Target, a methyltransferase type 12 domain-containing protein from Nitrospinota: MDQYTNSTVFSDKVPMPKSFDSYSKNYNERVNNAIRQTGYDVDNLVSAKLYKLRSLFPSLLEKPFRLLDFGCGVGNLYRQVADFLPTAIYTGVDPSKDSILKARSRYHRDADFQEHDSKEWEAKGYDLVFSAGVFHHIPHAEHIRLINKLSSLLNKGGRLVIWEHNPLNPITQKIVKDCPFDEDAVLVPSKDLESHFTQVPLSNVQIIYTTFFPKFLSALNFMDPYLGWLPFGGQYLVTGQKN

Starting nanobody, numbered sequentially along its chain: QVQLVESGGGSVQAGGSLRLSCAASGNISSIRAMGWFRQAPGKEREGVAALFTKFGDTYYADSVKGRFTVSLDNAKNTVYLQMNSLKPEDTALYYCAASSRHIGAYPFSTEGYDYWGQGTQVTVSA

Folding the sequences together gives this model.
């Protein structure tokens, strides 16, 4: 039984989105082509997220800390993580086997990339758990269970950060509605995630609106310039701290 | 394809100061971190200070924290180690090292550094 599919939603297993294996082969090529036409690139989108994390949590720069990149794809966050968060001990997890194989071949022995089915990533404690663009592919009824699981992986004082599209932005709504990759995607209101954060043992819960798009929505390549030009929240993050 | 040349070593009495320099040349755009290591006679090589090039974040061994300062001059592609309040136990051969890899939380692991200088001797007399 595949414990990561919607058909196993009653399982105690960690919920995870369906794999993007069928789309991963051309993902970076499609994003780069659209970005080339607009002058924007994938690395700028990643660096903006890392810069935000660095500015929000400057105490993480003081000593080594464990970072979980939940839904890491082909490892684009990892490529830059040492530049922005040099103290990070990185673990990336994704349900796509092809994406993990590509990440491992790109970054070889220096990085810890794991398939979602591996149990090793669940046995560690983390000081920062980061998830971008994952929750809108998970049934909303499962969100609280996933947030509770991710929170349970935090060390004392650790932070959970979930980064998602803002459904209150009408341009974002139109782009996601028109995307052929999103037949199982349902955008997540920031207040719903905030509510879930308050139901688990996390404190200092905040919503922070941003303009950045997750890269795994490559069918929406025409939206990448909006991430650089939308200061009023094409996206948002919710953060909470474990006590 | 990165070459590192240390200079500035020498002899000094305890309580004195020295500044080491490490000039980098070659494919320097690939460097993510630069570090200073030292090896005293009969001891293993140990990390002293490290600098990550993107934002200039710095890290120090506990034995030198507060006394040593690492810095980078981007225009000259040169990293410096300012050593103040020197002690006889600081006597060692000091090496500059550079990494093009992700060395994150382990800035003093020698396995993370791809390029090494020849070393410059620092001698601190009582």
């Amino acid at each position: 039984m595949d414990q990561y599919t919607n058909s196993t939603v009653f399982s105690d297993k960690v919920p995870m989105p369906k794999s993007f294996d069928s789309y991963s082969k051309n993902y970076n090529e499609r994003v780069n082509n659209a970005i080339r036409q607009t002058g924007y690139d994938v690395d700028n989108l990643v660096s903006a997220k890392l810069y935000k994390l660095r500015s929000l949590f400057p105490s993480l720069l003081e000593k080594p800390f464990r970072l979980l990149d939940f839904g890491c794809g082909v490892g684009n966050l990892y490529r830059q993580v040492a530049d922005f968060l040099p103290t990070a001990i990185y673990t990336g997890v994704d349900p796509s086997k092809d994406s993990i194989l590509k990440a491992r071949s790109r970054y070889h022995r220096d990085a810890d990339f794991q398939e979602h089915d591996s149990k090793e990533w669940e046995a560690k404690g983390y000081d920062l758990v980061f998830s971008a663009g994952v929750f809108h592919h998970i049934p909303h009824a499962e969100h609280i269970r996933l947030i509770n699981k991710l929170s349970s992986l935090l060390n004392k004082g650790g932070r959970l950060v979930i980064w998602e599209h803002n459904p209150l932005n009408p341009i974002t709504q139109k782009i996601v509605k028109d995307c052929p990759f999103d037949e199982d995607a349902v955008l997540v209101p920031s207040k719903d995630l905030e509510s879930h954060f308050t139901q688990v043992p996390l404190s200092n819960v905040q919503i922070i609106y941003t303009t950045f798009f997750p890269k795994f929505l490559s069918a929406l390549n025409f939206m990448d310039p909006y991430l650089g030009w939308l200061p009023f929240g094409g996206q948002y993050l919710v953060t909470g701290q474990k006590n | 394809q990165v070459q590192l040349v240390e200079s500035g070593g020498g002899s000094v009495q305890a309580g004195g100061s020295l500044r080491l320099s490490c000039a980098a040349s070659g494919n320097i755009s690939s460097i993510r971190a630069m570090g200073w290591f030292r090896q005293a006679p009969g001891k293993e090589r140990e990390g002293v200070a490290a600098l990550f090039t993107k934002f200039g974040d710095t890290y120090y061994a506990d034995s030198v924290k507060g006394r040593f300062t690492v810095s980078l001059d981007n225009a000259k592609n040169t990293v410096y180690l300012q050593m103040n309040s020197l002690k006889p136990e600081d006597t060692a051969l000091y090496y500059c090292a550079a990494s093009s890899r992700h060395i994150g939380a382990y800035p003093f692991s020698t396995e993370g550094y791809d390029y090494w200088g020849q070393g410059t001797q620092v001698t601190v007399s009582a």

All structures and effects on binding described here are computed predictions, not laboratory measurements.

## Mutant 1

Problem: What does Tyr59Asn/Tyr106Phe do to the starting nanobody?

Solution: Predicted affinity decreases sharply. In CDR2, Tyr59 hydrogen-bonds to the backbone of target Leu61 and rests against Pro86 and Thr87, while Tyr106 in CDR3 lies on target Ile89. The mutant cannot be placed reliably. Asparagine may be too short to replace Tyr59, but the two mutations are not tested separately.

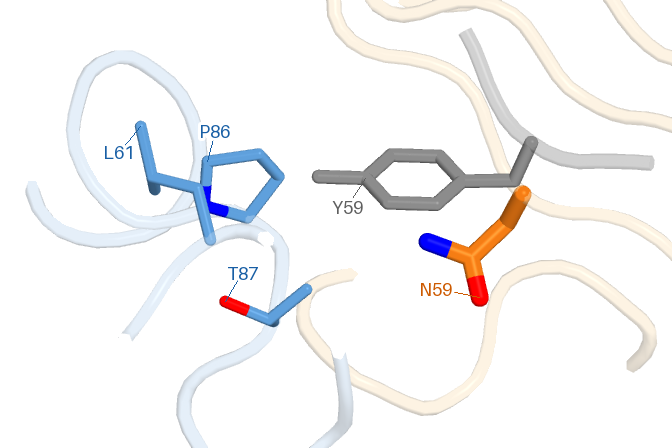
Tyr59Asn, with the old side chain in gray, the new one in orange, and target Leu61, Pro86 and Thr87 in blue. Here and below, any dashes link polar atoms that lie close in one sampled model; only those that persist from model to model count as bonds in the text.

## Mutant 2

Problem: How does Phe55Val/Gly104Ile fare?

Solution: It scores far below the parent sequence, with no dependable binding position. Phe55 in CDR2 normally nestles against target Tyr51, Arg54 and Phe84, and Gly104 in CDR3 grazes target Pro86. Valine probably covers less of that aromatic patch, and isoleucine may crowd the loop.

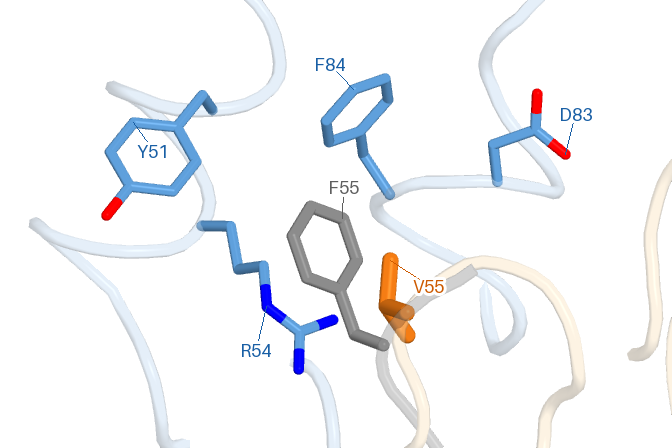
Phe55Val beside target Tyr51, Arg54, Asp83 and Phe84.

## Mutant 3

Problem: What is the effect of Lys54Tyr in CDR2?

Solution: This mutation is predicted to be very harmful. Lys54 lies along target Asp83 and Phe84, and the mutant yields no trustworthy complex. A flexible, positive side chain plausibly suits the neighborhood of an aspartate better than a bulky, neutral ring.

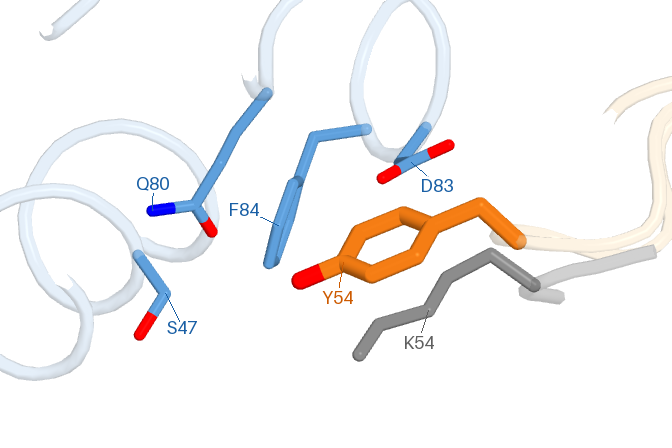
Lys54Tyr overlaid on the earlier pose, near target Gln80, Asp83 and Phe84.

## Mutant 4

Problem: What follows from Tyr106Leu in CDR3?

Solution: Predicted affinity increases, and this mutant becomes the parent sequence. Where tyrosine meets only target Ile89, leucine also reaches Pro64 and Thr87, suggesting that a branched aliphatic side chain fits this largely nonpolar surface better. The binder's His102 also gains a hydrogen bond to the backbone of target Arg79.

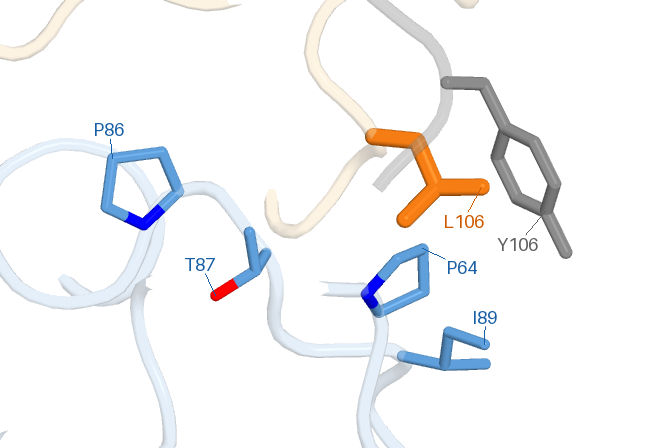
Tyr106Leu with target Pro64, Pro86, Thr87 and Ile89.

## Mutant 5

Problem: How does CDR3 respond to Ile103Pro?

Solution: The mutant is predicted to bind much worse. Ile103 only brushes target Tyr78, Ala82 and His108, and proline makes no lasting contact. The binder shifts: its His102 trades target Arg79 for Ala82 and Pro86, and its Gly104 loses a backbone hydrogen bond to target Tyr78. Proline's restricted backbone seems to reshape the loop unfavorably in this sequence.

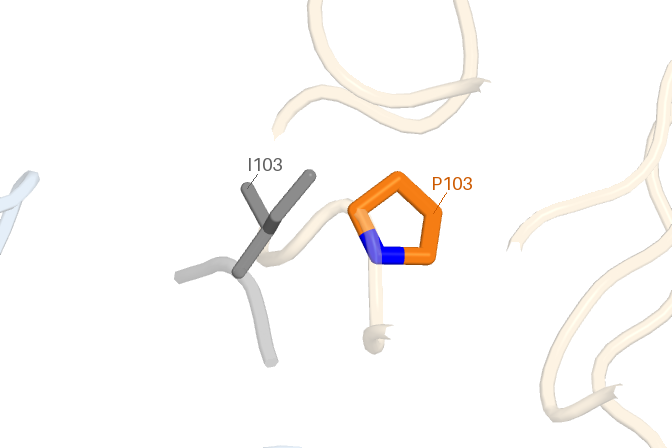
Ile103Pro, with the old binder superimposed on the new pose.

## Mutant 6

Problem: What happens with Ser100Asp/Ile103Pro?

Solution: Predicted affinity decreases steeply. Neither CDR3 residue holds a steady target contact in the mutant. The binder shifts again, with the same change of partners for His102, and its Tyr59 comes off target Pro86. The resemblance to the previous mutant points to the proline, which Asp100 does not offset.

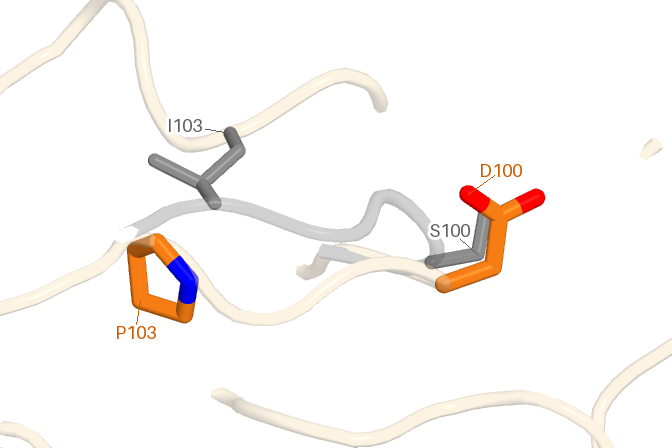
Ser100Asp/Ile103Pro, with the old binder superimposed on the new pose.

## Mutant 7

Problem: How does Arg32Lys/His102Asp compare with the parent sequence?

Solution: It scores far below it, and its placement is uncertain. Arg32 in CDR1 forms a salt bridge with target Asp83, although it sits near the like charge of Arg79. The binder's His102 leans on that arginine and hydrogen-bonds to its backbone. Lysine keeps the charge but lacks arginine's branched bonding group, and aspartate could be repelled by target Asp83. Either might account for the loss.

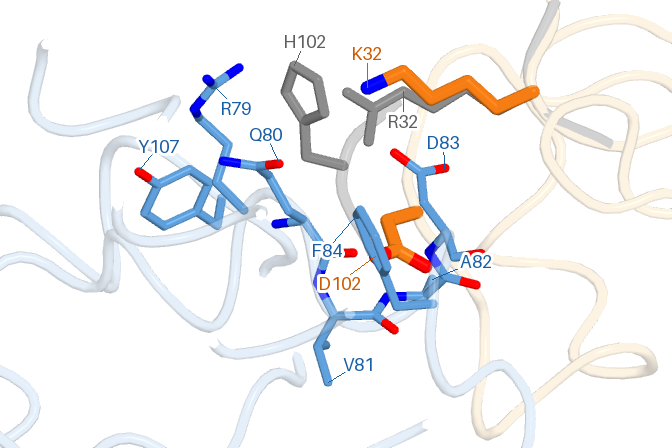
Arg32Lys/His102Asp overlaid on the earlier pose, near target Arg79, Ala82 and Asp83.

## Mutant 8

Problem: What does Arg32His/Tyr59Trp change?

Solution: The pair is predicted to be harmful. His32 offers target Asp83 a hydrogen bond in place of the salt bridge. Trp59 spreads over target Glu62, Lys63, Pro64 and Thr87 but lacks tyrosine's hydrogen bond to Leu61. As the binder shifts, its Arg101 meets target His108, while Gly104 loses its bond to target Tyr78 and Leu106 leaves target Pro64 and Ile89. The new packing apparently does not repay these losses.

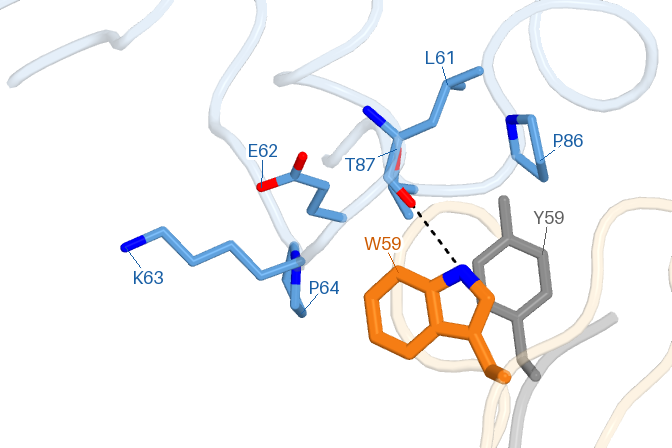
Tyr59Trp among target Leu61, Glu62, Lys63, Pro64 and Thr87.

## Mutant 9

Problem: Where does Phe55Tyr/His102Thr rank?

Solution: It scores far below the parent sequence, and no convincing complex emerges. Tyrosine adds a hydroxyl to the ring that sits against target Tyr51, Arg54 and Phe84, where a polar group may be costly to bury. Threonine may also be too short to keep His102's contacts with target Arg79.

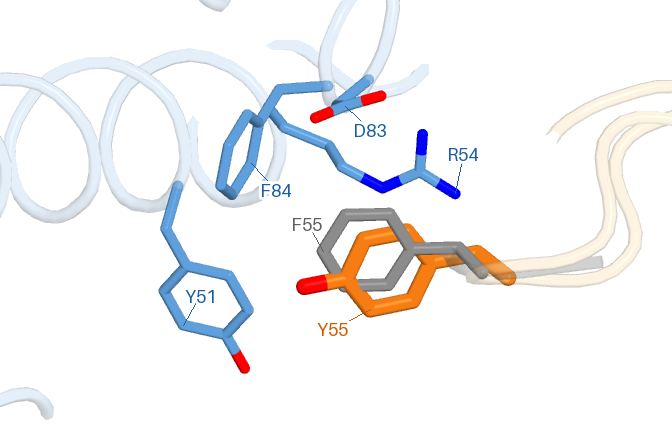
Phe55Tyr with target Tyr51, Arg54, Asp83 and Phe84.

## Mutant 10

Problem: What about Phe55Tyr/Leu106Ser?

Solution: This mutant is predicted to bind far worse and has no reliable pose. A small, polar serine would probably give up leucine's packing against target Pro64, Thr87 and Ile89. Both mutants carrying Tyr55 fare badly, which casts suspicion on its hydroxyl without isolating the effect.

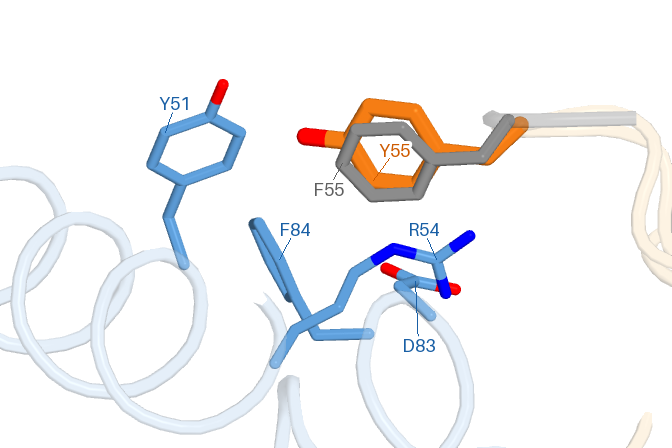
Phe55Tyr near target Tyr51, Arg54, Asp83 and Phe84.

## Mutant 11

Problem: What comes of Asp57Ser/Tyr59Arg in CDR2?

Solution: Predicted affinity decreases greatly, leaving the binding position unresolved. Serine cannot reproduce the salt bridge from Asp57 to target Arg54, and arginine replaces the tyrosine that engages target Leu61, Pro86 and Thr87. Both mutations also make the loop more positive, which may be unwelcome near target Arg54.

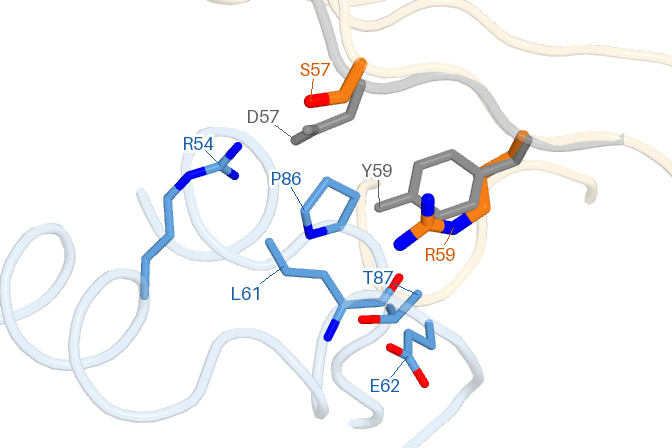
Asp57Ser/Tyr59Arg overlaid on the earlier pose, with target Arg54, Leu61, Pro86 and Thr87.

## Mutant 12

Problem: How does Thr53Ile/Gly104Ala fare?

Solution: It is predicted to bind better and becomes the parent sequence, retaining Leu106. Ala104 keeps the backbone hydrogen bond to target Tyr78 and adds packing against it, whereas CDR2 position 53 has no stable target contact before or after. The binder's Arg32 now touches target Ala82, and its Arg101 forms a salt bridge with target Asp83. Meanwhile, His102 releases target Arg79 and Leu106 leaves target Pro64. Alanine's methyl group may fill a small space and steady the loop, though Ile53 could contribute indirectly.

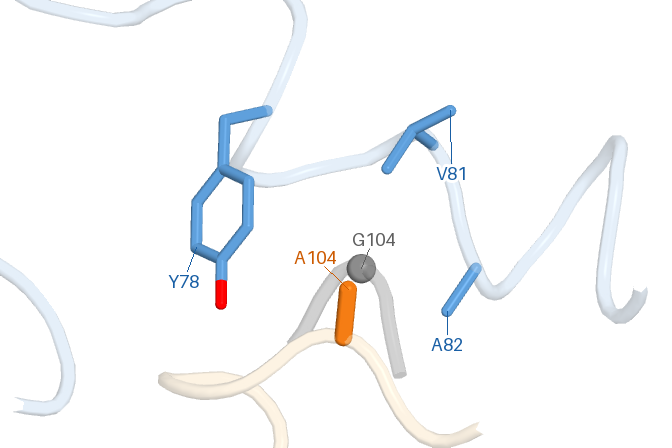
Gly104Ala beside target Tyr78, Val81 and Ala82.

## Mutant 13

Problem: What is the effect of Asp57Pro/Ala104Leu?

Solution: The combination is predicted to be very harmful, and the binder cannot be positioned with confidence. Asp57 pairs with target Arg54 and touches Pro86; proline removes its charge and constrains the backbone. Leucine may be too large for alanine's place against target Tyr78, in keeping with the earlier mutant carrying Ile104.

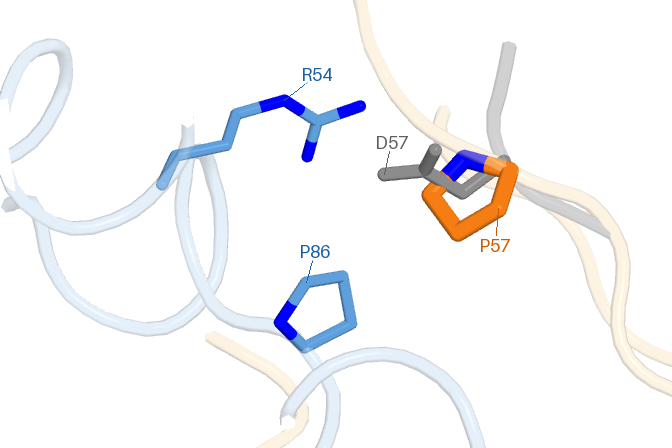
Asp57Pro overlaid on the earlier pose, with target Arg54 and Pro86.

## Mutant 14

Problem: What happens with Arg101Asn/Ile103Pro in CDR3?

Solution: The mutant scores above the parent sequence and replaces it. Asn101 gives up the salt bridge to target Asp83, and Arg32 loses contact with target Ala82. However, where Ile103 rests on target His108, Pro103 lies against Tyr78 and Arg79 and forms a hydrogen bond between its backbone and that of target Ala82.

The same proline is predicted to be very harmful in mutants 5 and 6, so its effect appears to depend on context. Asn101, or the inherited Ala104 and Ile53, may allow a loop shape that suits it, but these mutants do not show which.

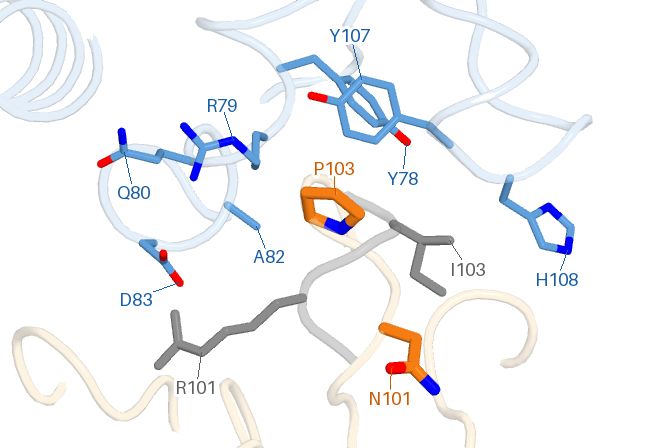
Arg101Asn/Ile103Pro with target Tyr78, Arg79, Ala82, Asp83 and His108.

## What the target wants

The best design carries Thr53Ile/Arg101Asn/Ile103Pro/Gly104Ala/Tyr106Leu. It is predicted to bind far better than the starting nanobody, with a confidently modelled interface.

Its sequence: QVQLVESGGGSVQAGGSLRLSCAASGNISSIRAMGWFRQAPGKEREGVAALFIKFGDTYYADSVKGRFTVSLDNAKNTVYLQMNSLKPEDTALYYCAASSNHPAALPFSTEGYDYWGQGTQVTVSA

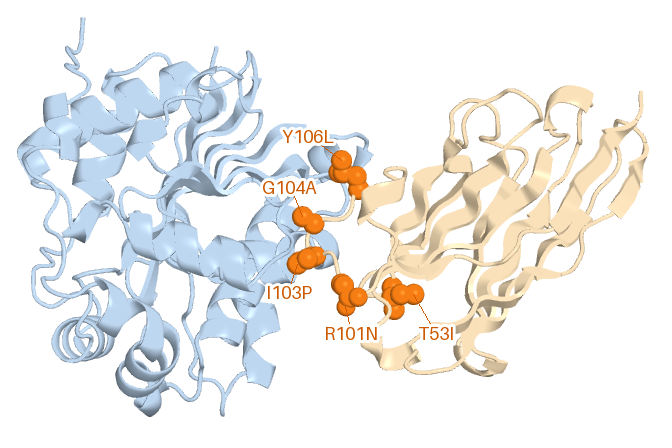
The whole final complex, with the target in pale blue, the binder in pale orange and side chains that differ from the start as orange spheres.

The predictions favor keeping the original contacts of CDR1 and CDR2. These call for arginine at 32 to pair with target Asp83, a flexible lysine at 54 beside target Asp83 and Phe84, and aspartate at 57 opposite target Arg54. Aromatic rings supply the packing: Phe52 on target Pro86, Phe55 against target Tyr51 and Phe84, and Tyr59 on target Pro86 and Thr87, with a hydrogen bond to Leu61. Of these binder positions, only 54 is tested alone, and 52 is never varied.

In CDR3, the predictions favor compact nonpolar side chains: leucine at 106 for target Thr87 and Ile89, and alanine at 104 and proline at 103 for target Tyr78, with His102 resting on target His108. The proline is favored only in the design that also has Ile53, Asn101 and Ala104.

They argue against tyrosine at 54 and, on the evidence of paired mutations, against bulky residues at 104, loss of the negative charge at 57, aspartate or threonine at 102, serine at 106, and the tested replacements for Arg32, Phe55 and Tyr59.